# Mutating a nanobody against a Croceibacter atlanticus protein

The target is the secretion system C-terminal sorting domain-containing protein from Croceibacter atlanticus.

Target sequence: MKTLIILFFLLTTLYYAQAQDSQLLDKEWTLDHITLDNLNYYPPFENGEGSDSQIEFYDSEVSELVVVFCSFISVVYEFSSTSSEFTTIGSWGGSTNQCFNEDNQNYEGMYYNDFWLTHNDTSNNTFSYNIVTGDDGTMMLTITNENGDQAFYNSAALGVEDNAGQQITIFPNPAEDVFHIINEMPSSISSLTIYNIKGKRILQKDNISKNEIIDVSSLPSGLYLVDVNNTEGHREVIKLVKR

Starting nanobody, numbered sequentially rather than by an antibody scheme: EVQLQASGGGLVQAGGSLRLSCAASGRTSSFDIMAWFRQAPGKEREFVTAIFWLLGKTSYTDSVKGRFTISRDNAKNTVYLEMNSLKPEDTAVYYCATKVAEPERTGPPVPGPIYWGQGTQVTVSS

Co-folded model of the target and the binder:
């Protein structure tokens, strides 16, 4: 009886930790605001610019966190096995582009530099997180940095589909050495471009044949973005996990 | 250096539709954001919409949300603005703009240069 109760409690603890991790993964978490030194800072979103700013946690052989406003920053991370925490590993990458509006630029700088990039690039940072699901199924994510500052995010209610039914995908994904395009549209693929998460173009191919194999064996393991266009102007951006 | 060519403007009645194009040439492989701005007579140039190239995220000023759609054709280095349910207050010169990404940075993002296209006139009659 006591042994079964202890084992049941241990199993529910492990399940809870895994459920928290799985709720973070492969979701778009939209920024609501940050708190720095107990003061709230709301994105101005002047003229709507940056209003769909998001973070996404990708889980692959190399797990990557992508933080988007008008530009992006990214880092390798690892989840804690025993707590609702993750730790950044190594240096952040990102782009130098910023918002067109100056107020949005200033907020982006504060969001990146004062919340996310609180150390120099040679130190790992540990963040804690908490997810609360509201009565309507809307999820709220709070991330706390090592200074005790917080960032607050929302996601769509559970069971809400925001996947617009991609008609061009890739397989296999994750990929080891190669992938091919699965094109559900009648028009042929006019271009394929692979970018790393820092925005650097890694590979460009034009006029992709129906069964063409895309060789990615030379790419380091990690997350990539595959930008595919067909001859009719249809565009898909597909997240590729390279093992 | 990037060169931007906007086209597709014209005269249309209220409730009508237009499609603007902005073709990019030159150093186009690195830009992160493409945007449309507009300037009505006697007013300052204002933001209309933008598309973040790699993730496909879009933003819109409130007055055009639900009526305007920005899209991009990577193979043609062209950005489109589909304008529906046009109103007289949409009358303006429309400009496309871009920022060019700087690859390989450490530390915080810094502002990059803005490249502007020539404007195209949109006139919406009542």
């Amino acid at each position: 009886m006591k042994t079964l109760i202890i084992l049941f409690f241990l199993l529910t603890t492990l399940y809870y930790a895994q459920a928290q991790d799985s709720q973070l993964l492969d979701k778009e978490w939209t920024l609501d605001h940050i708190t720095l030194d107990n003061l709230n800072y709301y994105p101005p979103f002047e003229n709507g610019e940056g209003s769909d700013s998001q973070i996404e946690f990708y889980d692959s052989e190399v797990s990557e966190l992508v933080v988007v406003f008008c530009s992006f920053i990214s880092v390798v991370y690892e989840f804690s096995s025993t707590s609702s925490e993750f730790t950044t590993i190594g240096s952040w990458g990102g782009s130098t582009n910023q918002c067109f509006n100056e107020d949005n630029q200033n907020y982006e700088g504060m969001y990146y530099n004062d919340f996310w990039l609180t150390h120099n690039d040679t130190s790992n940072n540990t963040f804690s997180y908490n997810i609360v699901t509201g009565d309507d199924g809307t999820m709220m994510l709070t991330i706390t940095n090592e200074n005790g500052d917080q960032a607050f995010y929302n996601s769509a209610a559970l069971g809400v589909e925001d996947n617009a039914g991609q008609q061009i995908t890739i397989f296999p994904n994750p990929a080891e050495d190669v992938f091919h395009i699965i094109n559900e549209m009648p028009s042929s693929i006019s271009s394929l471009t692979i970018y790393n998460i820092k925005g650097k173009r890694i590979l460009q191919k034009d006029n992709i044949s129906k069964n063409e194999i895309i060789d990615v064996s030379s790419l380091p393991s990690g997350l990539y973005l595959v930008d595919v266009n067909n001859t009719e102007g249809h565009r898909e951006v597909i997240k590729l996990v390279k093992r | 250096e990037v060169q931007l060519q906007a086209s597709g403007g014209g005269l249309v009645q209220a409730g009508g539709s237009l499609r603007l194009s902005c073709a990019a040439s030159g150093r186009t492989s690195s830009f992160d954001i493409m945007a449309w701005f507009r300037q009505a007579p006697g007013k300052e140039r204002e933001f209309v919409t933008a598309i973040f190239w790699l993730l496909g995220k879009t933003s819109y000023t409130d007055s055009v949300k639900g009526r305007f759609t920005i899209s991009r054709d990577n193979a043609k280095n062209t950005v489109y603005l589909e304008m529906n349910s046009l109103k007289p207050e949409d009358t303006a010169v429309y400009y496309c703009a871009t920022k060019v990404a700087e690859p390989e940075r450490t530390g915080p993002p810094v502002p990059g240069p803005i490249y502007w296209g020539q404007g195209t006139q949109v006139t919406v009659s009542s």

All structures and outcomes here are a model's predictions, not laboratory measurements.

## Step 1

Q: What does K57D, a charge reversal in the binder's CDR2, do?

A: It is predicted to weaken binding and is dropped. Lys57 forms a salt bridge with target Glu28 and a hydrogen bond to target Gln54, whereas the mutant cannot be placed reliably. A short, negative side chain probably suits this acidic neighborhood poorly.

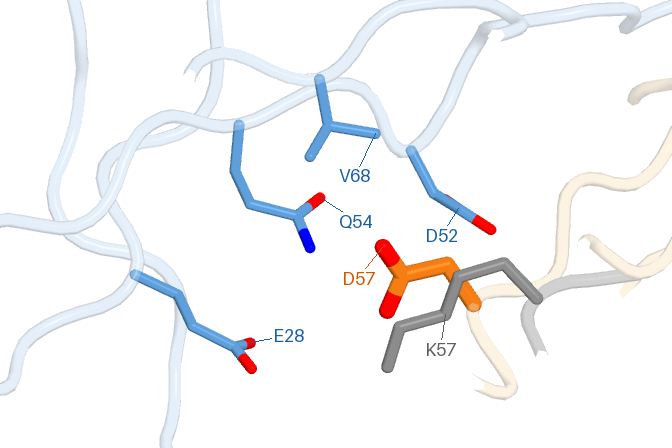
K57D with target Glu28, Asp52, Gln54 and Val68, showing the old side chain in gray, the new in orange and target residues in blue. Throughout, dashed lines are the polar contacts of just the one model drawn; a bond that most other predictions lack is treated as absent in the text.

## Step 2

Q: How does W53L, trading a CDR2 aromatic for leucine, fare?

A: It ranks higher and becomes the running best. Trp53 hydrogen-bonds to target Tyr195, while Leu53 has no consistent partner. Elsewhere, binder Ile33 gains contact with target Ser71, and binder Phe52 leaves target Val68. These contacts do not readily explain the gain.

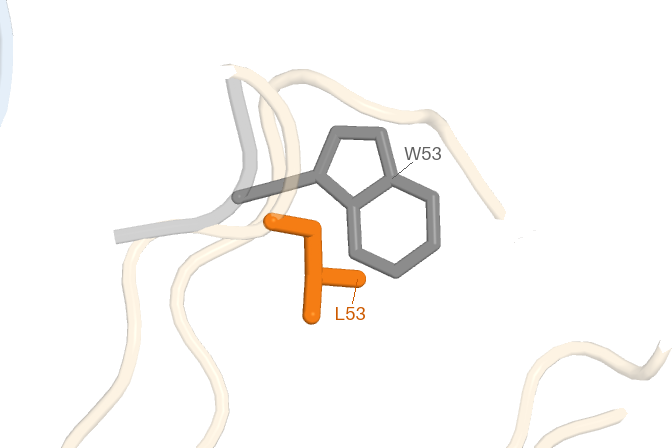
W53L, with the old binder laid onto the new pose and no target residue near enough to draw.

## Step 3

Q: What follows from P111Y in CDR3?

A: The mutant is far less likely to bind, by the model, so Pro111 stays. The proline only grazes target Gln98, and with tyrosine no dependable arrangement emerges. The loop may need proline's rigidity or lack room for a large ring.

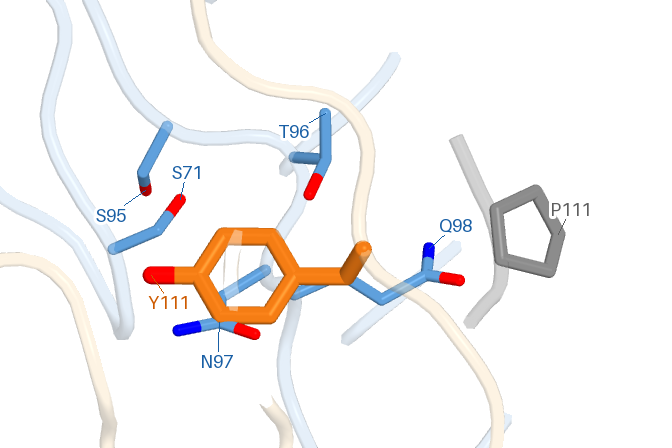
P111Y laid onto the earlier pose, with target Ser71 and Ser95 through Gln98.

## Step 4

Q: What comes of adding a small side chain to CDR3 with G107S?

A: The ranking is about the same, and the mutation is not kept. Gly107 brushes target Leu117, while Ser107 finds no lasting contact as the binder repositions. Neither residue seems to contribute much directly.

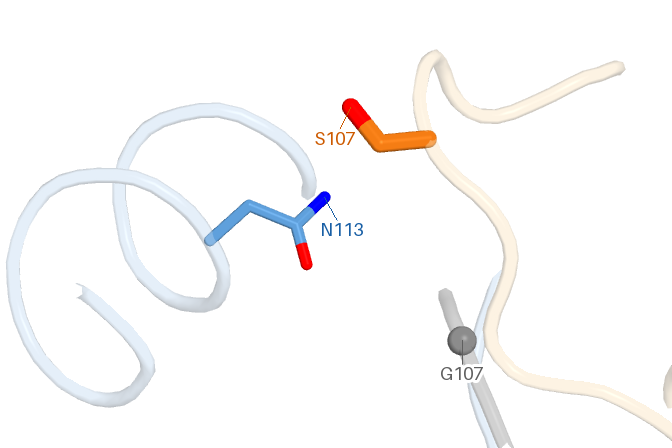
G107S with target Asn113, the old binder overlaid on the new pose.

## Step 5

Q: How is F31W, which enlarges a CDR1 ring, judged?

A: It is computed to be roughly neutral, so Phe31 remains. Phe31 rests against target Phe72 and has a backbone hydrogen bond with target Asn97. In an altered pose, Trp31 lies against target Phe72, Gly94, Ser95, Lys198 and Gly199, and hydrogen-bonds to the Gly199 backbone.

Binder Ser30 and Leu54 also reach target Tyr195, and binder Arg72 forms a salt bridge with target Asp227, while binder Ile33 leaves target Ser71. Broader contact does not by itself raise the ranking.

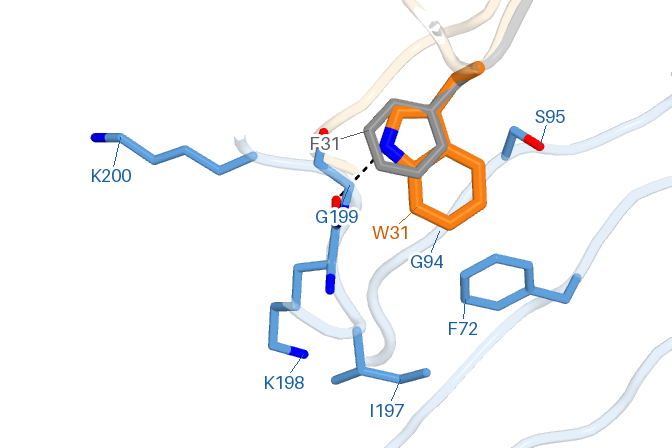
F31W with target Phe72, Gly94, Ser95 and Ile197 through Lys200, the old binder laid onto the new pose.

## Step 6

Q: What happens when L55I moves a side-chain branch in CDR2?

A: The design ranks lower, and Leu55 is retained. Leucine makes only glancing contact with target Tyr58, Val66 and Val68, yet the isoleucine variant has no trustworthy placement. Such light contacts explain little, though leucine's particular shape may matter.

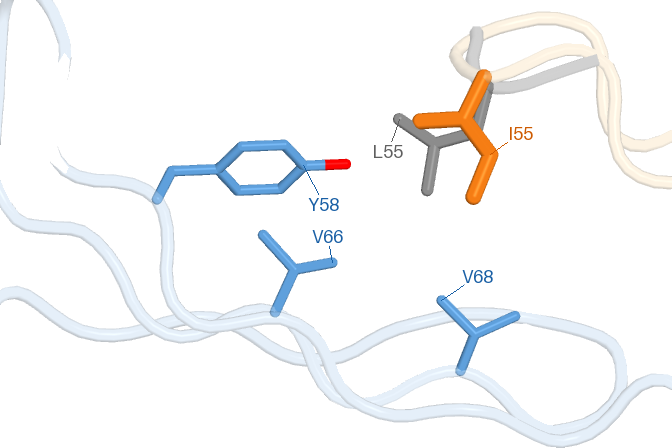
L55I laid onto the earlier pose, with target Tyr58, Val66 and Val68.

## Step 7

Q: What is the effect of P109S, replacing a CDR3 proline with serine?

A: It is predicted to strengthen binding greatly and joins W53L in the running best. Pro109 leans on target Tyr112. With Ser109 the binder resettles, and the serine sits against target Ser95 while forming backbone-to-backbone hydrogen bonds with target Gly94 and Thr96. A small polar residue plausibly lets the two loops pair closely.

Binder Phe31, Phe47 and Pro108 gain contact with target Gly94, Phe100 and Ile73, respectively. Binder Ile33 leaves target Ser71, and binder Lys57 gives up its salt bridge with target Glu28.

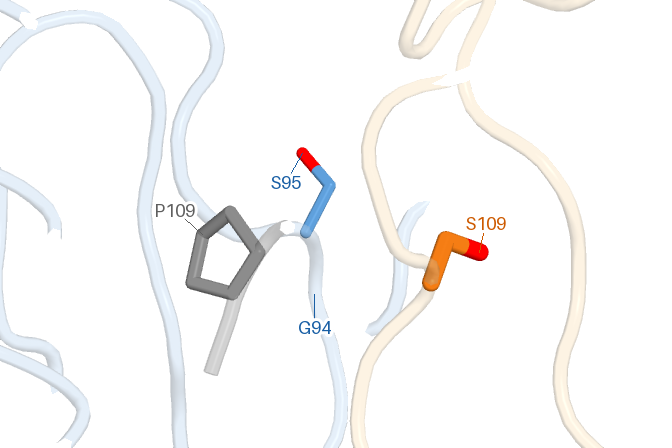
P109S with target Gly94 and Ser95, the old binder overlaid on the new pose.

## Step 8

Q: Where does K99Y, placing an aromatic near the start of CDR3, lead?

A: It is computed to be highly unfavorable and is discarded. Lys99 runs along target Gln98 and Phe100, hydrogen-bonding to target Gln105 and to the backbone of target Asn97 and Cys99. The model cannot dock the tyrosine variant with confidence. A stiff ring probably cannot replace a flexible chain whose amino group donates hydrogen bonds in several directions.

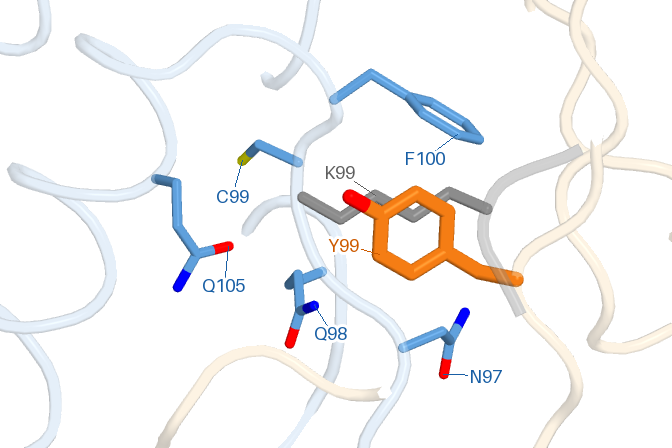
K99Y with target Asn97 through Phe100 and Gln105.

## Step 9

Q: What about F31N, which puts a polar amide in CDR1?

A: This is predicted to destabilize the complex, so the running best stands. Phe31 by now fits against target Phe72, Gly94, Ser95, Lys198 and Gly199. Asn31 merely skims target Phe72, Gly94, Ser95 and Gln98, and binder Phe47 loses target Phe100. Since tryptophan is tolerated in the earlier design, this site appears to favor a broad aromatic face.

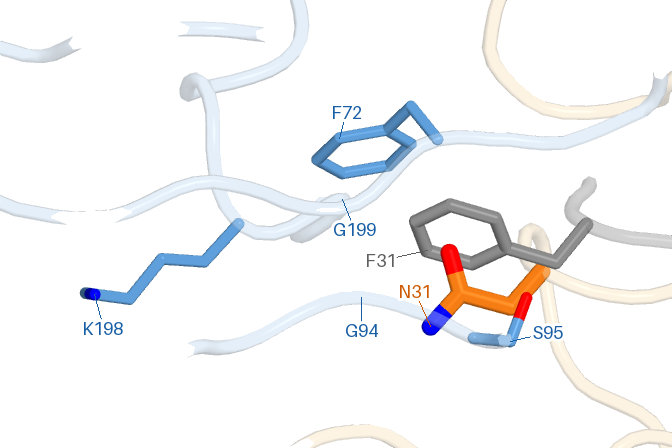
F31N with target Phe72, Gly94, Ser95, Lys198 and Gly199.

## Step 10

Q: How does the same exchange in CDR2, F52N, turn out?

A: The mutant is more likely to bind, by the model, and becomes the running best. Phe52 lies against target Ser71 and Phe72, whereas Asn52 hydrogen-bonds to the backbone of target Cys70. An accessible stretch of backbone may be better served by a compact amide than by a ring.

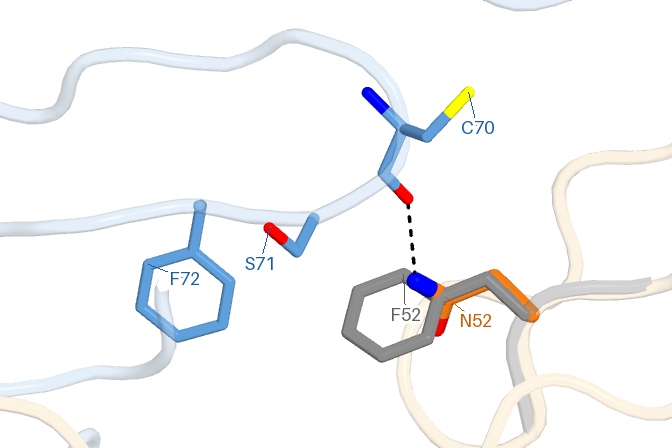
F52N with target Cys70, Ser71 and Phe72.

## Step 11

Q: What results from S109V, a nonpolar substitution in CDR3?

A: It ranks far lower, and Ser109 is kept. Serine pairs with the backbone of target Gly94 and Thr96 and now hydrogen-bonds to target Ser95. Valine instead contacts target Thr96 and Tyr112, with a backbone hydrogen bond to target Asn113.

The binder moves, bringing its Lys57, Thr61 and Arg105 against target Asp52, Asn47 and Thr96, respectively. Its Leu55, Arg72 and Pro108 lose their respective links to target Phe72, Arg235 and Ile73. Valine has the backbone NH that proline lacks, so serine's advantage probably also involves its hydroxyl or small size.

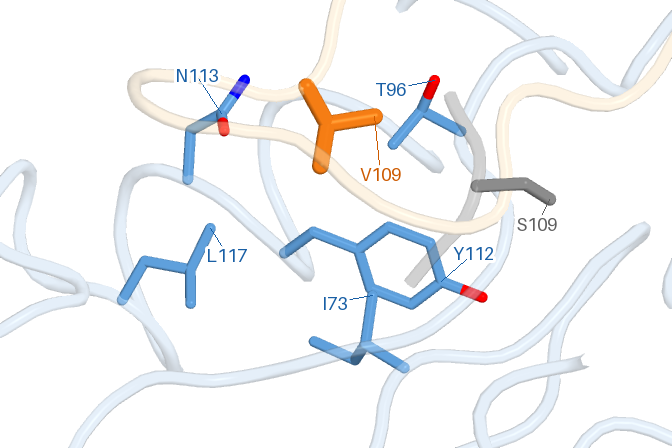
S109V with target Ile73, Thr96, Tyr112 and Asn113, the old binder laid onto the new pose.

## Step 12

Q: How does the design respond to S59Y in CDR2?

A: Predicted binding weakens sharply, and the mutation is dropped. Ser59 touches target Glu49, and Tyr59 extends to target Gly48 too. Binder Asn52 and Leu53 replace binder Arg72 in backbone hydrogen bonding with target Arg235, and binder Lys99 bonds to target Gln105. However, binder Phe31 loses target Gly94, and binder Ala50 loses target Phe100. The added bulk may disturb the fit elsewhere.

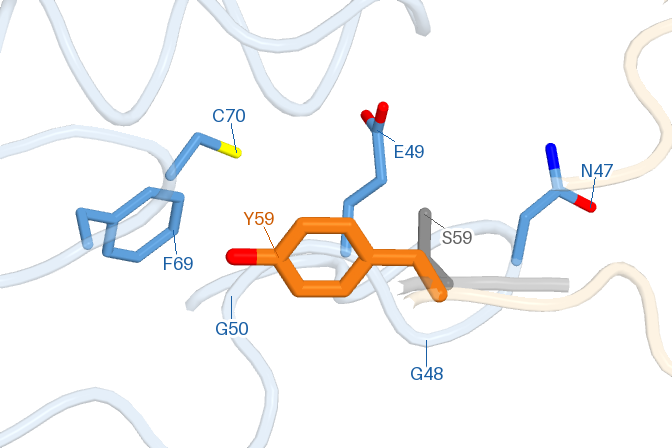
S59Y with target Asn47 through Gly50, Phe69 and Cys70.

## Step 13

Q: What does A101H, adding an imidazole ring to CDR3, change?

A: It is computed to be unfavorable, so Ala101 stays. Alanine sits against target Asn97, while histidine meets target Ser95 in a displaced pose. Binder Lys57 gains a hydrogen bond to target Gln54, but binder Ser30 loses its bond to the target Gly199 backbone, and binder Phe31 leaves target Lys198 and Gly199. Accommodating histidine may draw CDR1 away from that loop.

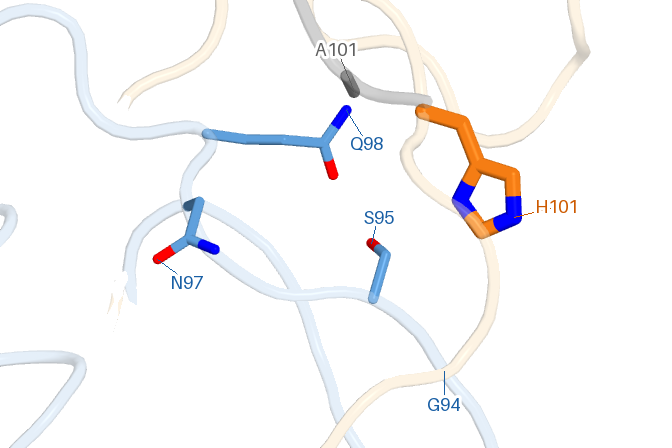
A101H with target Gly94, Ser95, Asn97 and Gln98.

## Step 14

Q: How does L55F, introducing a ring into CDR2, compare?

A: It ranks lower and is not adopted. Leu55 now contacts target Phe72. Phe55 keeps that contact, adds target Leu225 and makes a backbone hydrogen bond with target Arg235. Binder Arg72 loses its own bond to that arginine, and binder Ala50 parts from target Phe100. Together with L55I, this suggests that shape matters here beyond hydrophobicity.

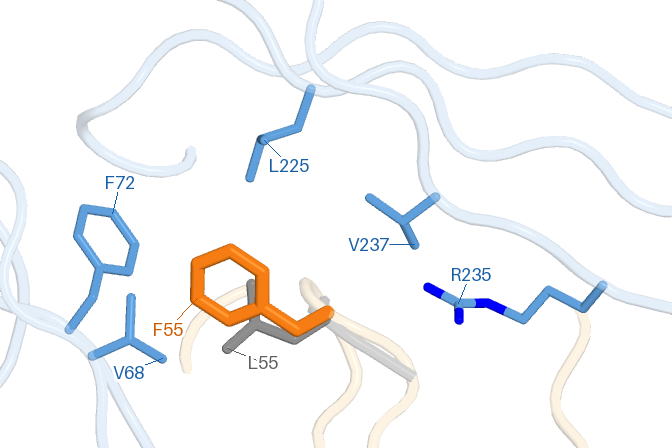
L55F with target Val68, Phe72, Leu225, Arg235 and Val237.

## The resulting design

The overall best carries W53L, P109S and F52N. It ranks far higher than the start, and its interface is predicted with confidence.

Final sequence: EVQLQASGGGLVQAGGSLRLSCAASGRTSSFDIMAWFRQAPGKEREFVTAINLLLGKTSYTDSVKGRFTISRDNAKNTVYLEMNSLKPEDTAVYYCATKVAEPERTGPSVPGPIYWGQGTQVTVSS

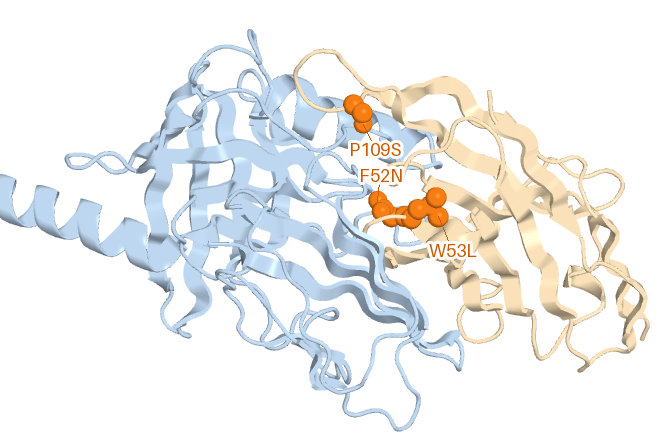
The whole final complex, with the target pale blue, the binder pale orange and the side chains changed by F52N, W53L and P109S as orange spheres.

## What this target wants from a binder

The predictions favor a close fit along the target loop from Gly94 to Phe100. Binder CDR3 supplies small, polar Ser109 for backbone pairing, flexible Lys99, and compact Ala101, Pro108 and Pro111. Binder Ile33, Ala35, Phe37, Phe47 and Ala50 form a hydrophobic bed for target Phe100, although no step tests them.

Around target Phe72, the model prefers an aromatic at binder position 31, leucine at 55 and an amide at 52 that can bond to the target backbone. It also favors leucine over tryptophan at binder position 53, for unclear reasons, and lysine at 57, which ends up paired with target Asp52.

In the binder, the predictions argue against aspartate at 57, asparagine at 31, proline or valine at 109, isoleucine or phenylalanine at 55, and aromatic rings at 59, 99, 101 or 111.